# Mutating a nanobody against an NADPH-dependent FMN reductase

The starting design is a 124-residue nanobody modelled against an NADPH-dependent FMN reductase from Pseudomonadota. All structures and binding outcomes here come from computation rather than measurement.

Target sequence: MDLAALDDIPLYNADLDGDSPPASVAQLKAAIAGADGLVICSPEYNYGIPGVLKNAIDWASRPGFASPLKGKPALIMTASPGTAGGVRAQAQIRDALAATLARPLVRQHIAIAGVASRMQDGRLTDAPTLDFIRAGLADLIEEIRWLRTARPQQA

Starting nanobody, numbered sequentially along its chain: QVQLQESGGGLEQAGDSLRLSCAASGLTLSTRGNGWFRQAPGKEREFVAYITRNNRFTYYTNSVKGRFTISRDNAKNTVYLQMNSLKPEDTAVYYCARYKGYTFSEDPSDIDYWGQGTQVTVSS

This is the structural model for those sequences.
Amino acid sequence: MDLAALDDIPLYNADLDGDSPPASVAQLKAAIAGADGLVICSPEYNYGIPGVLKNAIDWASRPGFASPLKGKPALIMTASPGTAGGVRAQAQIRDALAATLARPLVRQHIAIAGVASRMQDGRLTDAPTLDFIRAGLADLIEEIRWLRTARPQQA
Amino acid sequence: QVQLQESGGGLEQAGDSLRLSCAASGLTLSTRGNGWFRQAPGKEREFVAYITRNNRFTYYTNSVKGRFTISRDNAKNTVYLQMNSLKPEDTAVYYCARYKGYTFSEDPSDIDYWGQGTQVTVSS
């Protein structure tokens, strides 16, 4: 599993979206293109996703309808300190991914309420929450395997 | 024991073409990204080209874009660099590289295996 840093990706600008995109954008696209599937972890801020995540999706969705996101299976996890667990961020991510022709997993949403009480030393420690996340990851792996048998040819 | 072995280097004239090969043993190249770096005398080792583990994405440094093509033949466990329209500025030792991670990087510290290098010399 490879982690993608989003903080050094410049704001999307069509003037930068050409033959020589910023290096951080090329790195993000290469990571997505080379991956079998994505795990998107997001808090919910102001009823939505952080600007850095939306910005990464905007860049990764280029070129339109032929981007590295096209056909990519994705597991979405959200969290909030409140009782809802980021259900609005869930909706935003799913809409954005649908527009990019990605394949967000159809399953019970991983929306973690009260996330602060489930953490210790910056790590998620709640065993039922970890078991639920592991089930989501297993579903992602199964979806990846299924897609390989359904479309075996490579670009 | 892991080995990356480059071949195909040599002396060429400006405008000529050359194909470098890098055969791997002890690992499967398609499990990570692969790249080519080069080092001119007195300079730092610099990124040239990258290919993803699944051949779906390639990336090139600006000075070689449109002239060089990276590819990988999984059956032969070999990565290639096709070098067209060679320039004297392309003179360097060329190293094939296997990345630690799953994405492109121009930083040599992100490489876990290097080849021994092959010399390419381009005269004007």
């Amino acid at each position: 599993m490879d982690l993608a840093a989003l903080d050094d990706i410049p704001l999307y600008n069509a003037d930068l979206d050409g033959d020589s995109p910023p290096a951080s954008v090329a790195q993000l696209k290469a990571a997505i293109a080379g991956a079998d599937g994505l795990v998107i972890c997001s808090p919910e801020y102001n009823y939505g996703i952080p600007g850095v995540l939306k910005n990464a999706i905007d860049w990764a969705s280029r070129p339109g309808f032929a981007s590295p996101l096209k056909g990519k299976p994705a597991l979405i996890m959200t969290a909030s300190p409140g009782t809802a667990g980021g259900v609005r961020a869930q909706a935003q991510i799913r809409d954005a991914l649908a527009a990019t022709l990605a394949r967000p997993l159809v399953r019970q949403h991983i929306a973690i309420a009260g996330v602060a009480s489930r953490m210790q030393d910056g790590r998620l420690t709640d065993a039922p929450t970890l078991d639920f996340i592991r089930a989501g990851l297993a579903d992602l792996i199964e979806e990846i395997r299924w897609l390989r048998t359904a479309r075996p040819q490579q670009a | 024991q892991v080995q990356l072995q480059e071949s195909g280097g040599g002396l060429e004239q400006a405008g000529d073409s050359l194909r470098l090969s890098c055969a791997a043993s002890g690992l499967t190249l398609s499990t990570r990204g692969n790249g080519w770096f080069r080092q001119a005398p007195g300079k730092e080792r610099e990124f040239v080209a990258y290919i993803t583990r699944n051949n779906r994405f390639t990336y090139y440094t600006n000075s070689v874009k449109g002239r060089f093509t990276i590819s990988r033949d999984n059956a032969k466990n070999t990565v290639y660099l096709q070098m067209n329209s060679l320039k004297p500025e392309d003179t360097a030792v060329y190293y094939c590289a296997r990345y630690k991670g799953y994405t492109f990087s121009e930083d040599p510290s992100d490489i876990d295996y290097w080849g021994q290098g092959t010399q390419v010399t381009v005269s004007s």

The nanobody lies across an alanine-rich target helix running through Ala26 to Gly34. Its CDR2 loop covers the helix with Thr52, Phe57 and Tyr59, while Arg53 and Asn54 hydrogen-bond to the backbone at the helix end. From CDR3, Thr103 and Phe104 meet the same helix, and Tyr102 rests against the target's Asp2.

Each variant is compared with the template, the best design so far. Mutations always refer to the binder.

## Arg56Tyr + Thr103Tyr

According to the model, Arg56Tyr + Thr103Tyr likely diminishes binding greatly. The variant has no reliable placement. In the template, Arg56 hydrogen-bonds to the target's Gln154 but lies near the similarly charged Lys72, while Thr103 hydrogen-bonds to the target backbone at Gln27 and Ala31. Tyrosine may be too large at 103, though either mutation could be responsible.

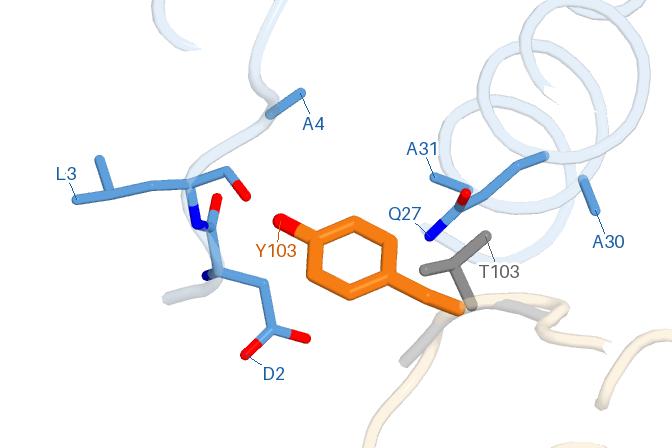
Thr103Tyr near the target's Gln27, Ala30 and Ala31, with the old side chain gray, the new one orange and target residues blue. In every panel, a dashed line is a polar contact in that particular model; the discussion ignores those that don't recur across predictions.

## Tyr50Phe + Ser105Thr

With Tyr50Phe + Ser105Thr, the binder is predicted to bind more strongly, and it becomes the template. Position 50 in CDR2 only grazes the target's Ala30 before and after, as position 105 in CDR3 does Gln27. Thr103, however, gains contact with Ala30. Losing a hydroxyl and adding a methyl may help the loops settle, but their contributions cannot be separated.

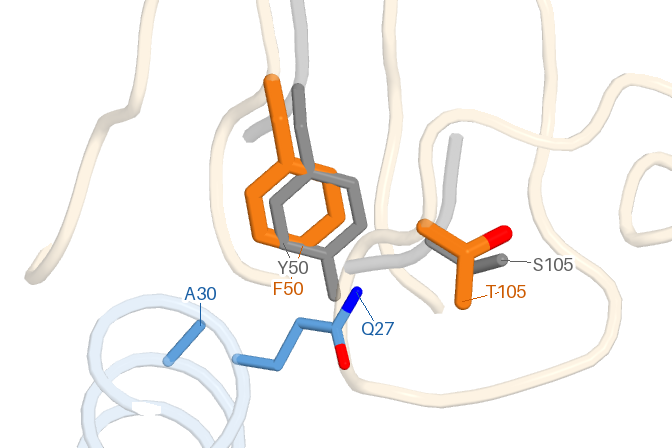
Tyr50Phe + Ser105Thr beside the target's Gln27 and Ala30.

## Phe57Leu + Tyr59Phe

Phe57Leu + Tyr59Phe is predicted to weaken binding sharply. The template's Phe57 spreads over the target's Ala26, Lys29, Ala30 and Ala33, with Tyr59 also against Ala26. The variant finds no dependable position. Leucine may cover this surface less well than a flat ring, and the missing hydroxyl at 59 could also matter.

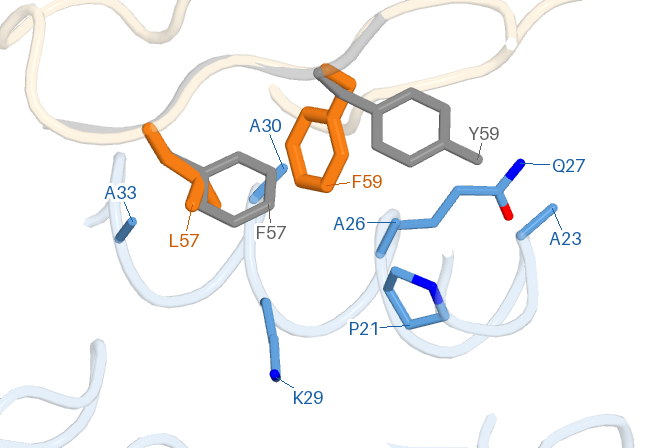
Phe57Leu + Tyr59Phe, overlaid on the template's pose, near the target's Ala26, Lys29, Ala30 and Ala33.

## Arg53Lys

Introducing Arg53Lys greatly lowers the expected affinity. Arg53 forms a salt bridge with the target's Asp36 and a hydrogen bond to the Gly34 backbone, despite the nearby positive Arg148. Lysine keeps the charge, yet its placement is uncertain. Arginine's longer reach and forked guanidinium group probably let it serve both partners at once.

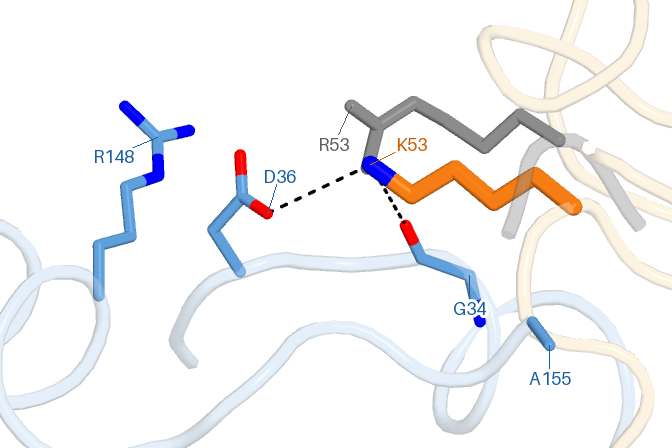
Arg53Lys with the target's Gly34, Asp36 and Arg148.

## Tyr102Trp + Thr103Asp

The model suggests that Tyr102Trp + Thr103Asp greatly diminishes binding. No convincing complex emerges. Tryptophan enlarges the ring beside the target's Asp2, while aspartate puts a charge against Ala30 and Ala31. Unlike threonine, charged aspartate cannot donate a side-chain hydrogen bond to a backbone carbonyl, which may contribute.

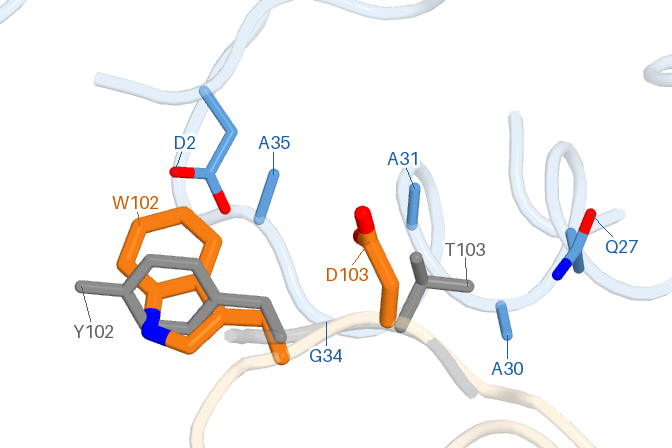
Tyr102Trp + Thr103Asp near the target's Asp2, Gln27, Ala30 and Ala31.

## Gly101Arg + Thr103Ala

The Gly101Arg + Thr103Ala variant is predicted to bind far more weakly than the template. Gly101 in CDR3 has no lasting target contact, whereas Thr103 both hydrogen-bonds to the helix and nestles against it. The variant's binding mode is unresolved. Alanine's lack of a hydroxyl is a plausible cause, although the added arginine cannot be excluded.

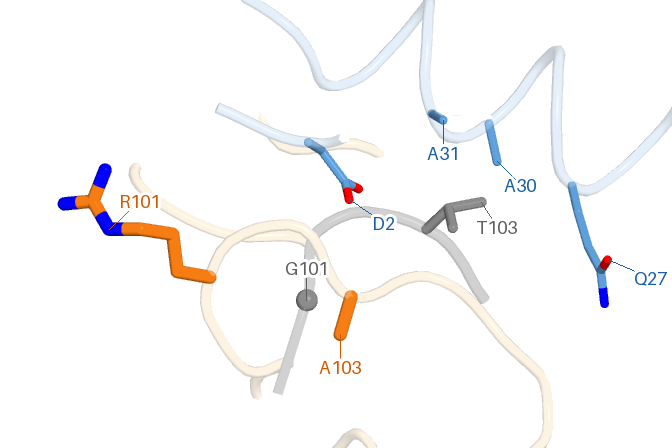
Gly101Arg + Thr103Ala near the target's Asp2, Gln27, Ala30 and Ala31.

## Phe57Ile + Tyr102Arg

Phe57Ile + Tyr102Arg severely weakens modelled binding. It removes aromatic rings from the target's helix face and from beside Asp2, and the nanobody no longer docks reliably. Arginine might seem a natural partner for Asp2, but any attraction appears insufficient to offset the lost ring contacts.

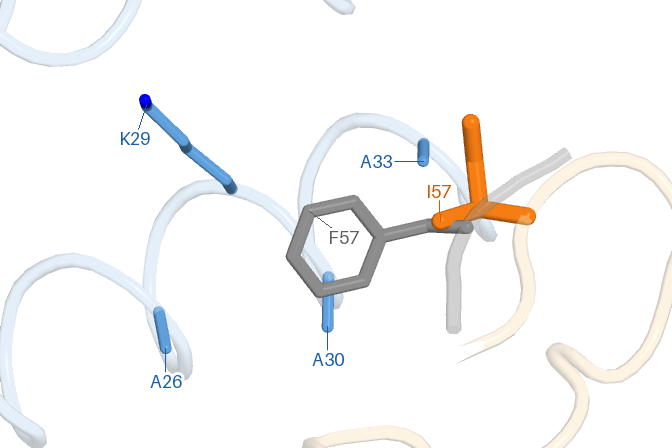
Phe57Ile against the target's Ala26, Lys29, Ala30 and Ala33.

## Arg53Glu + Arg56Tyr

Introducing Arg53Glu + Arg56Tyr causes a large drop in predicted affinity, with no trustworthy placement. In principle, these mutations relieve repulsion from the target's Arg148 and Lys72. However, glutamate would face the negative Asp36, turning a salt bridge into repulsion. Tyr56 again accompanies another mutation, so its own effect is unknown.

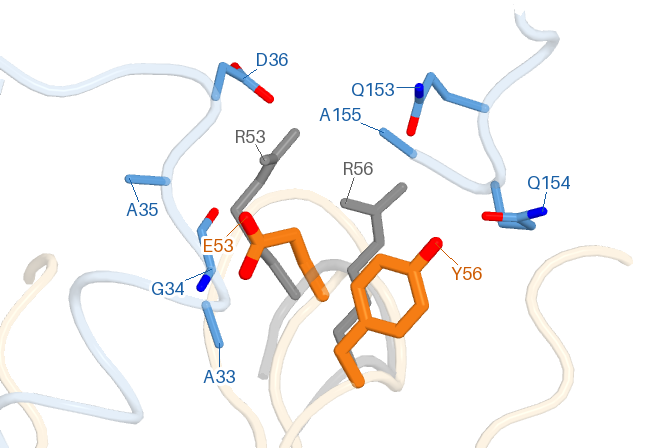
Arg53Glu + Arg56Tyr, overlaid on the template's pose, near the target's Gly34, Asp36 and Gln154.

## Gly101Lys

Going by the model, Gly101Lys likely enhances binding, and it is carried forward. Where glycine made no steady contact, lysine reaches the target's Asp2, and the binder's Phe104 gains contact with Ala30. A positive side chain should suit this acidic neighbor, although no salt bridge is evident. The earlier Gly101Arg variant also lacked Thr103, so it offers no fair comparison.

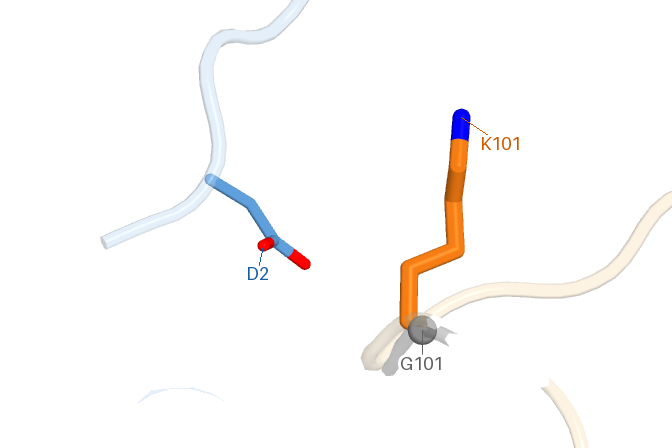
Gly101Lys beside the target's Asp2.

## Asn55Gly + Phe57Tyr

The Asn55Gly + Phe57Tyr variant is expected to bind more strongly and becomes the template. Position 55 in CDR2 makes no steady target contact in either form. Tyr57 keeps the ring against the target's Ala26, Lys29 and Ala30 but loses Ala33. These contacts do not explain the gain; glycine may ease the loop's turn.

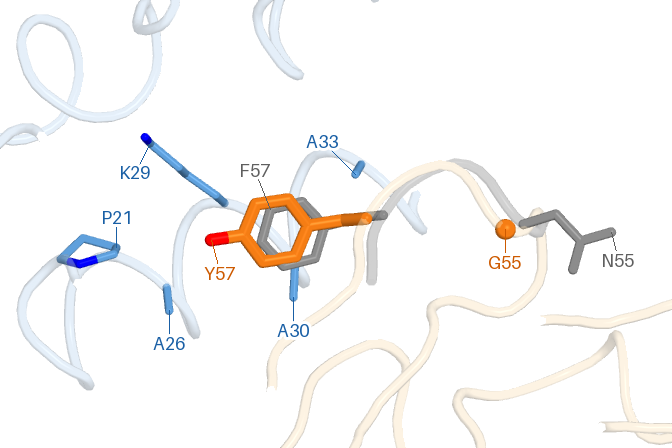
Asn55Gly + Phe57Tyr near the target's Ala26, Lys29, Ala30 and Ala33.

## Asn54Gln + Lys101His

Asn54Gln + Lys101His is predicted to weaken binding greatly. In the template, Asn54 hydrogen-bonds to the target's Ala33 backbone, and Lys101 now only brushes Asp2. The variant cannot be placed with certainty. Glutamine's extra methylene may misalign the amide, while histidine gives up most of the positive charge.

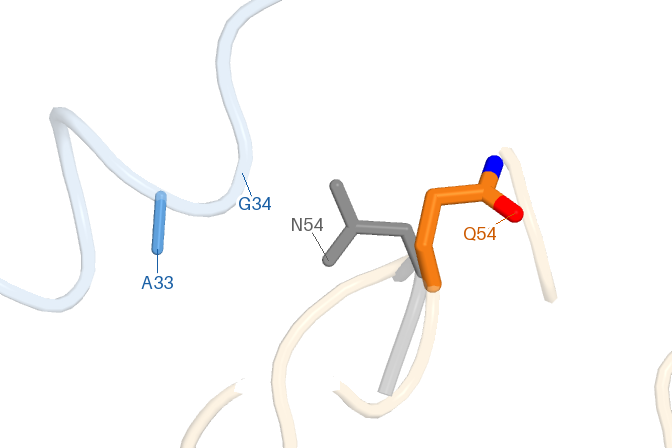
Asn54Gln, overlaid on the template's pose, beside the target's Ala33 and Gly34.

## Tyr57Arg + Phe104Tyr

Introducing Tyr57Arg + Phe104Tyr steeply reduces computed affinity and leaves the docking uncertain. Both original rings lie against the target's Ala26 and Ala30. Arginine would bring a positive charge near the target's Lys29, and Tyr104 would add a hydroxyl to a largely nonpolar contact. Either could be costly.

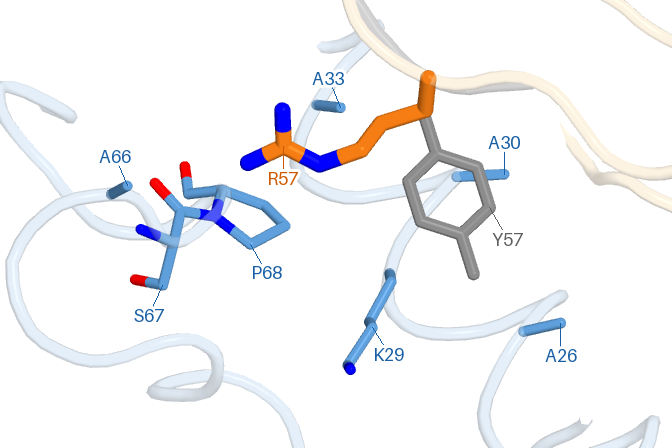
Tyr57Arg, overlaid on the template's pose, near the target's Ala26, Lys29 and Ala30.

## Tyr59Arg

By the model's account, Tyr59Arg likely diminishes binding a great deal. Arginine retains tyrosine's contact with the target's Ala26 and even adds a hydrogen bond to the Pro21 backbone, so the contacts alone do not explain the loss. A rigid ring may support the interface better than a flexible, charged chain.

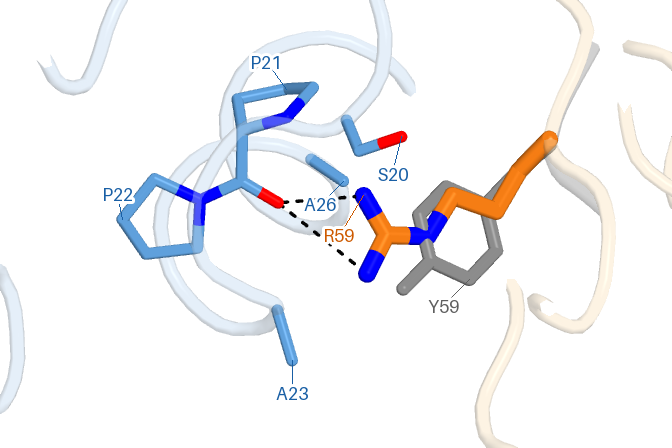
Tyr59Arg with the target's Pro21 and Ala26.

## Phe104Val

With Phe104Val, the binder is predicted to bind far more weakly. Phe104 spans the target's Ala26, Gln27 and Ala30, whereas the valine variant has no well-defined position. Valine is also hydrophobic but probably too short to cover this stretch of helix.

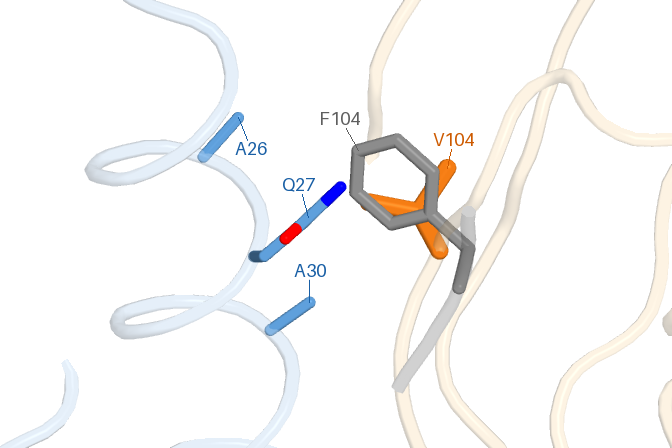
Phe104Val facing the target's Ala26, Gln27 and Ala30.

## Asn54Pro + Tyr57Thr

Asn54Pro + Tyr57Thr drastically weakens predicted binding, and no credible complex forms. Proline cannot donate Asn54's hydrogen bond to the target's Ala33 and may distort CDR2. Threonine offers much less surface than the ring that covered Ala26, Lys29 and Ala30.

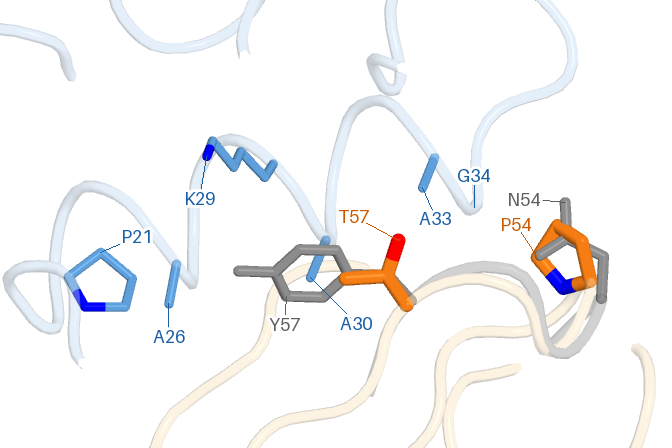
Asn54Pro + Tyr57Thr, overlaid on the template's pose, near the target's Ala26, Lys29, Ala30 and Ala33.

## Thr52Arg + Tyr57Leu

Introducing Thr52Arg + Tyr57Leu greatly decreases the expected affinity. Thr52 fits against the target's small Ala30 and Gly34, where arginine probably lacks room. Leucine again removes the ring at 57. The variant's orientation is uncertain, and neither mutation can be singled out.

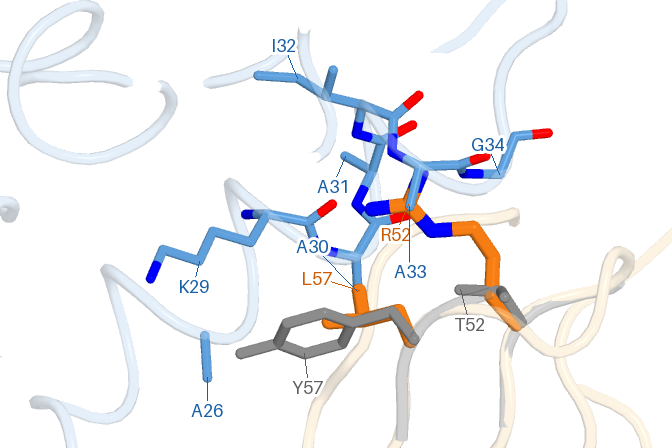
Thr52Arg + Tyr57Leu, overlaid on the template's pose, near the target's Ala26, Lys29, Ala30 and Gly34.

## Tyr57Asn

The model indicates that Tyr57Asn likely reduces binding sharply, leaving no reliable placement. This mutation isolates position 57. A short polar amide seems a poor substitute for a ring lying over the target's Ala26, Lys29 and Ala30, consistent with the losses in every other variant lacking an aromatic residue here.

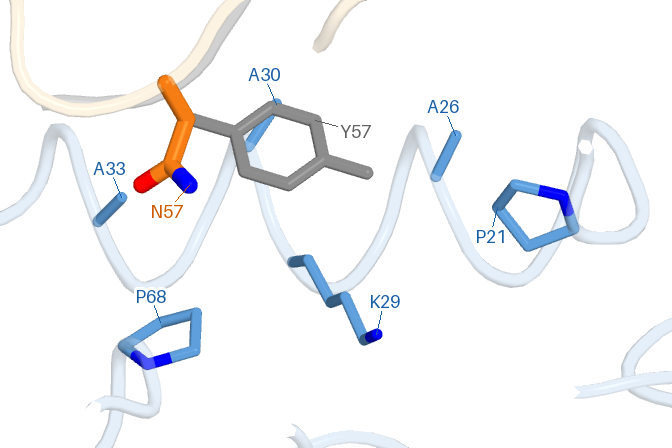
Tyr57Asn, overlaid on the template's pose, near the target's Ala26, Lys29 and Ala30.

## Thr105Tyr

The Thr105Tyr variant is predicted to bind far more weakly than the template. Thr105 only skims the target's Gln27, yet with tyrosine the docking becomes uncertain. That light contact explains little, but since both serine and threonine are accommodated, a large ring may crowd the helix or displace CDR3.

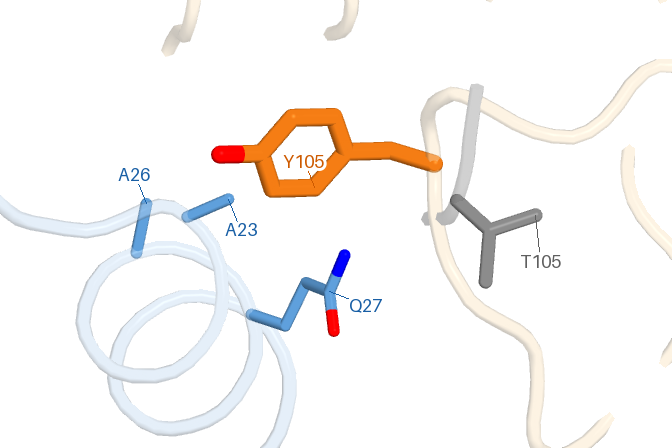
Thr105Tyr near the target's Ala23, Ala26 and Gln27.

## Tyr50Phe + Asn55Gly + Phe57Tyr + Gly101Lys + Ser105Thr

The best design carries these five mutations. It is predicted to bind far better than the starting nanobody, although confidence in its modelled interface is only moderate.

Final sequence: QVQLQESGGGLEQAGDSLRLSCAASGLTLSTRGNGWFRQAPGKEREFVAFITRNGRYTYYTNSVKGRFTISRDNAKNTVYLQMNSLKPEDTAVYYCARYKKYTFTEDPSDIDYWGQGTQVTVSS

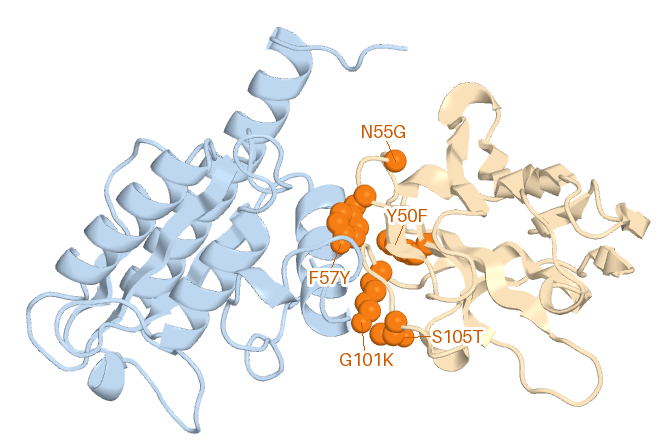
The whole final complex, with the target pale blue, the binder pale orange and the side chains that differ from the start as orange spheres.

## What the predictions favor

The predictions favor broad aromatic side chains over the target's alanine-rich helix. Tyr57, Tyr59 and Phe104 converge on Ala26, with Tyr57 and Phe104 extending to Ala30, which Phe50 also touches. Small residues appear to suit the closest approaches, with Thr52 against Ala30 and Gly34, and Thr103 against Ala30 and Ala31.

The polar anchors are Arg53, bonding to the target's Asp36 and Gly34, and Asn54 and Thr103, bonding to the helix backbone. Near the target's Asp2, the favored design keeps Tyr102 and adds Lys101. Its gains come from positions with little or no initial contact and from a variant that preserves the ring at 57.

Single mutations argue against removing the rings at 57, 59 or 104, exchanging Arg53 even for lysine, or placing a bulky ring at 105. Replacing Thr52, Asn54, Tyr102 or Thr103 also looks unfavorable, though that evidence comes only from paired mutations.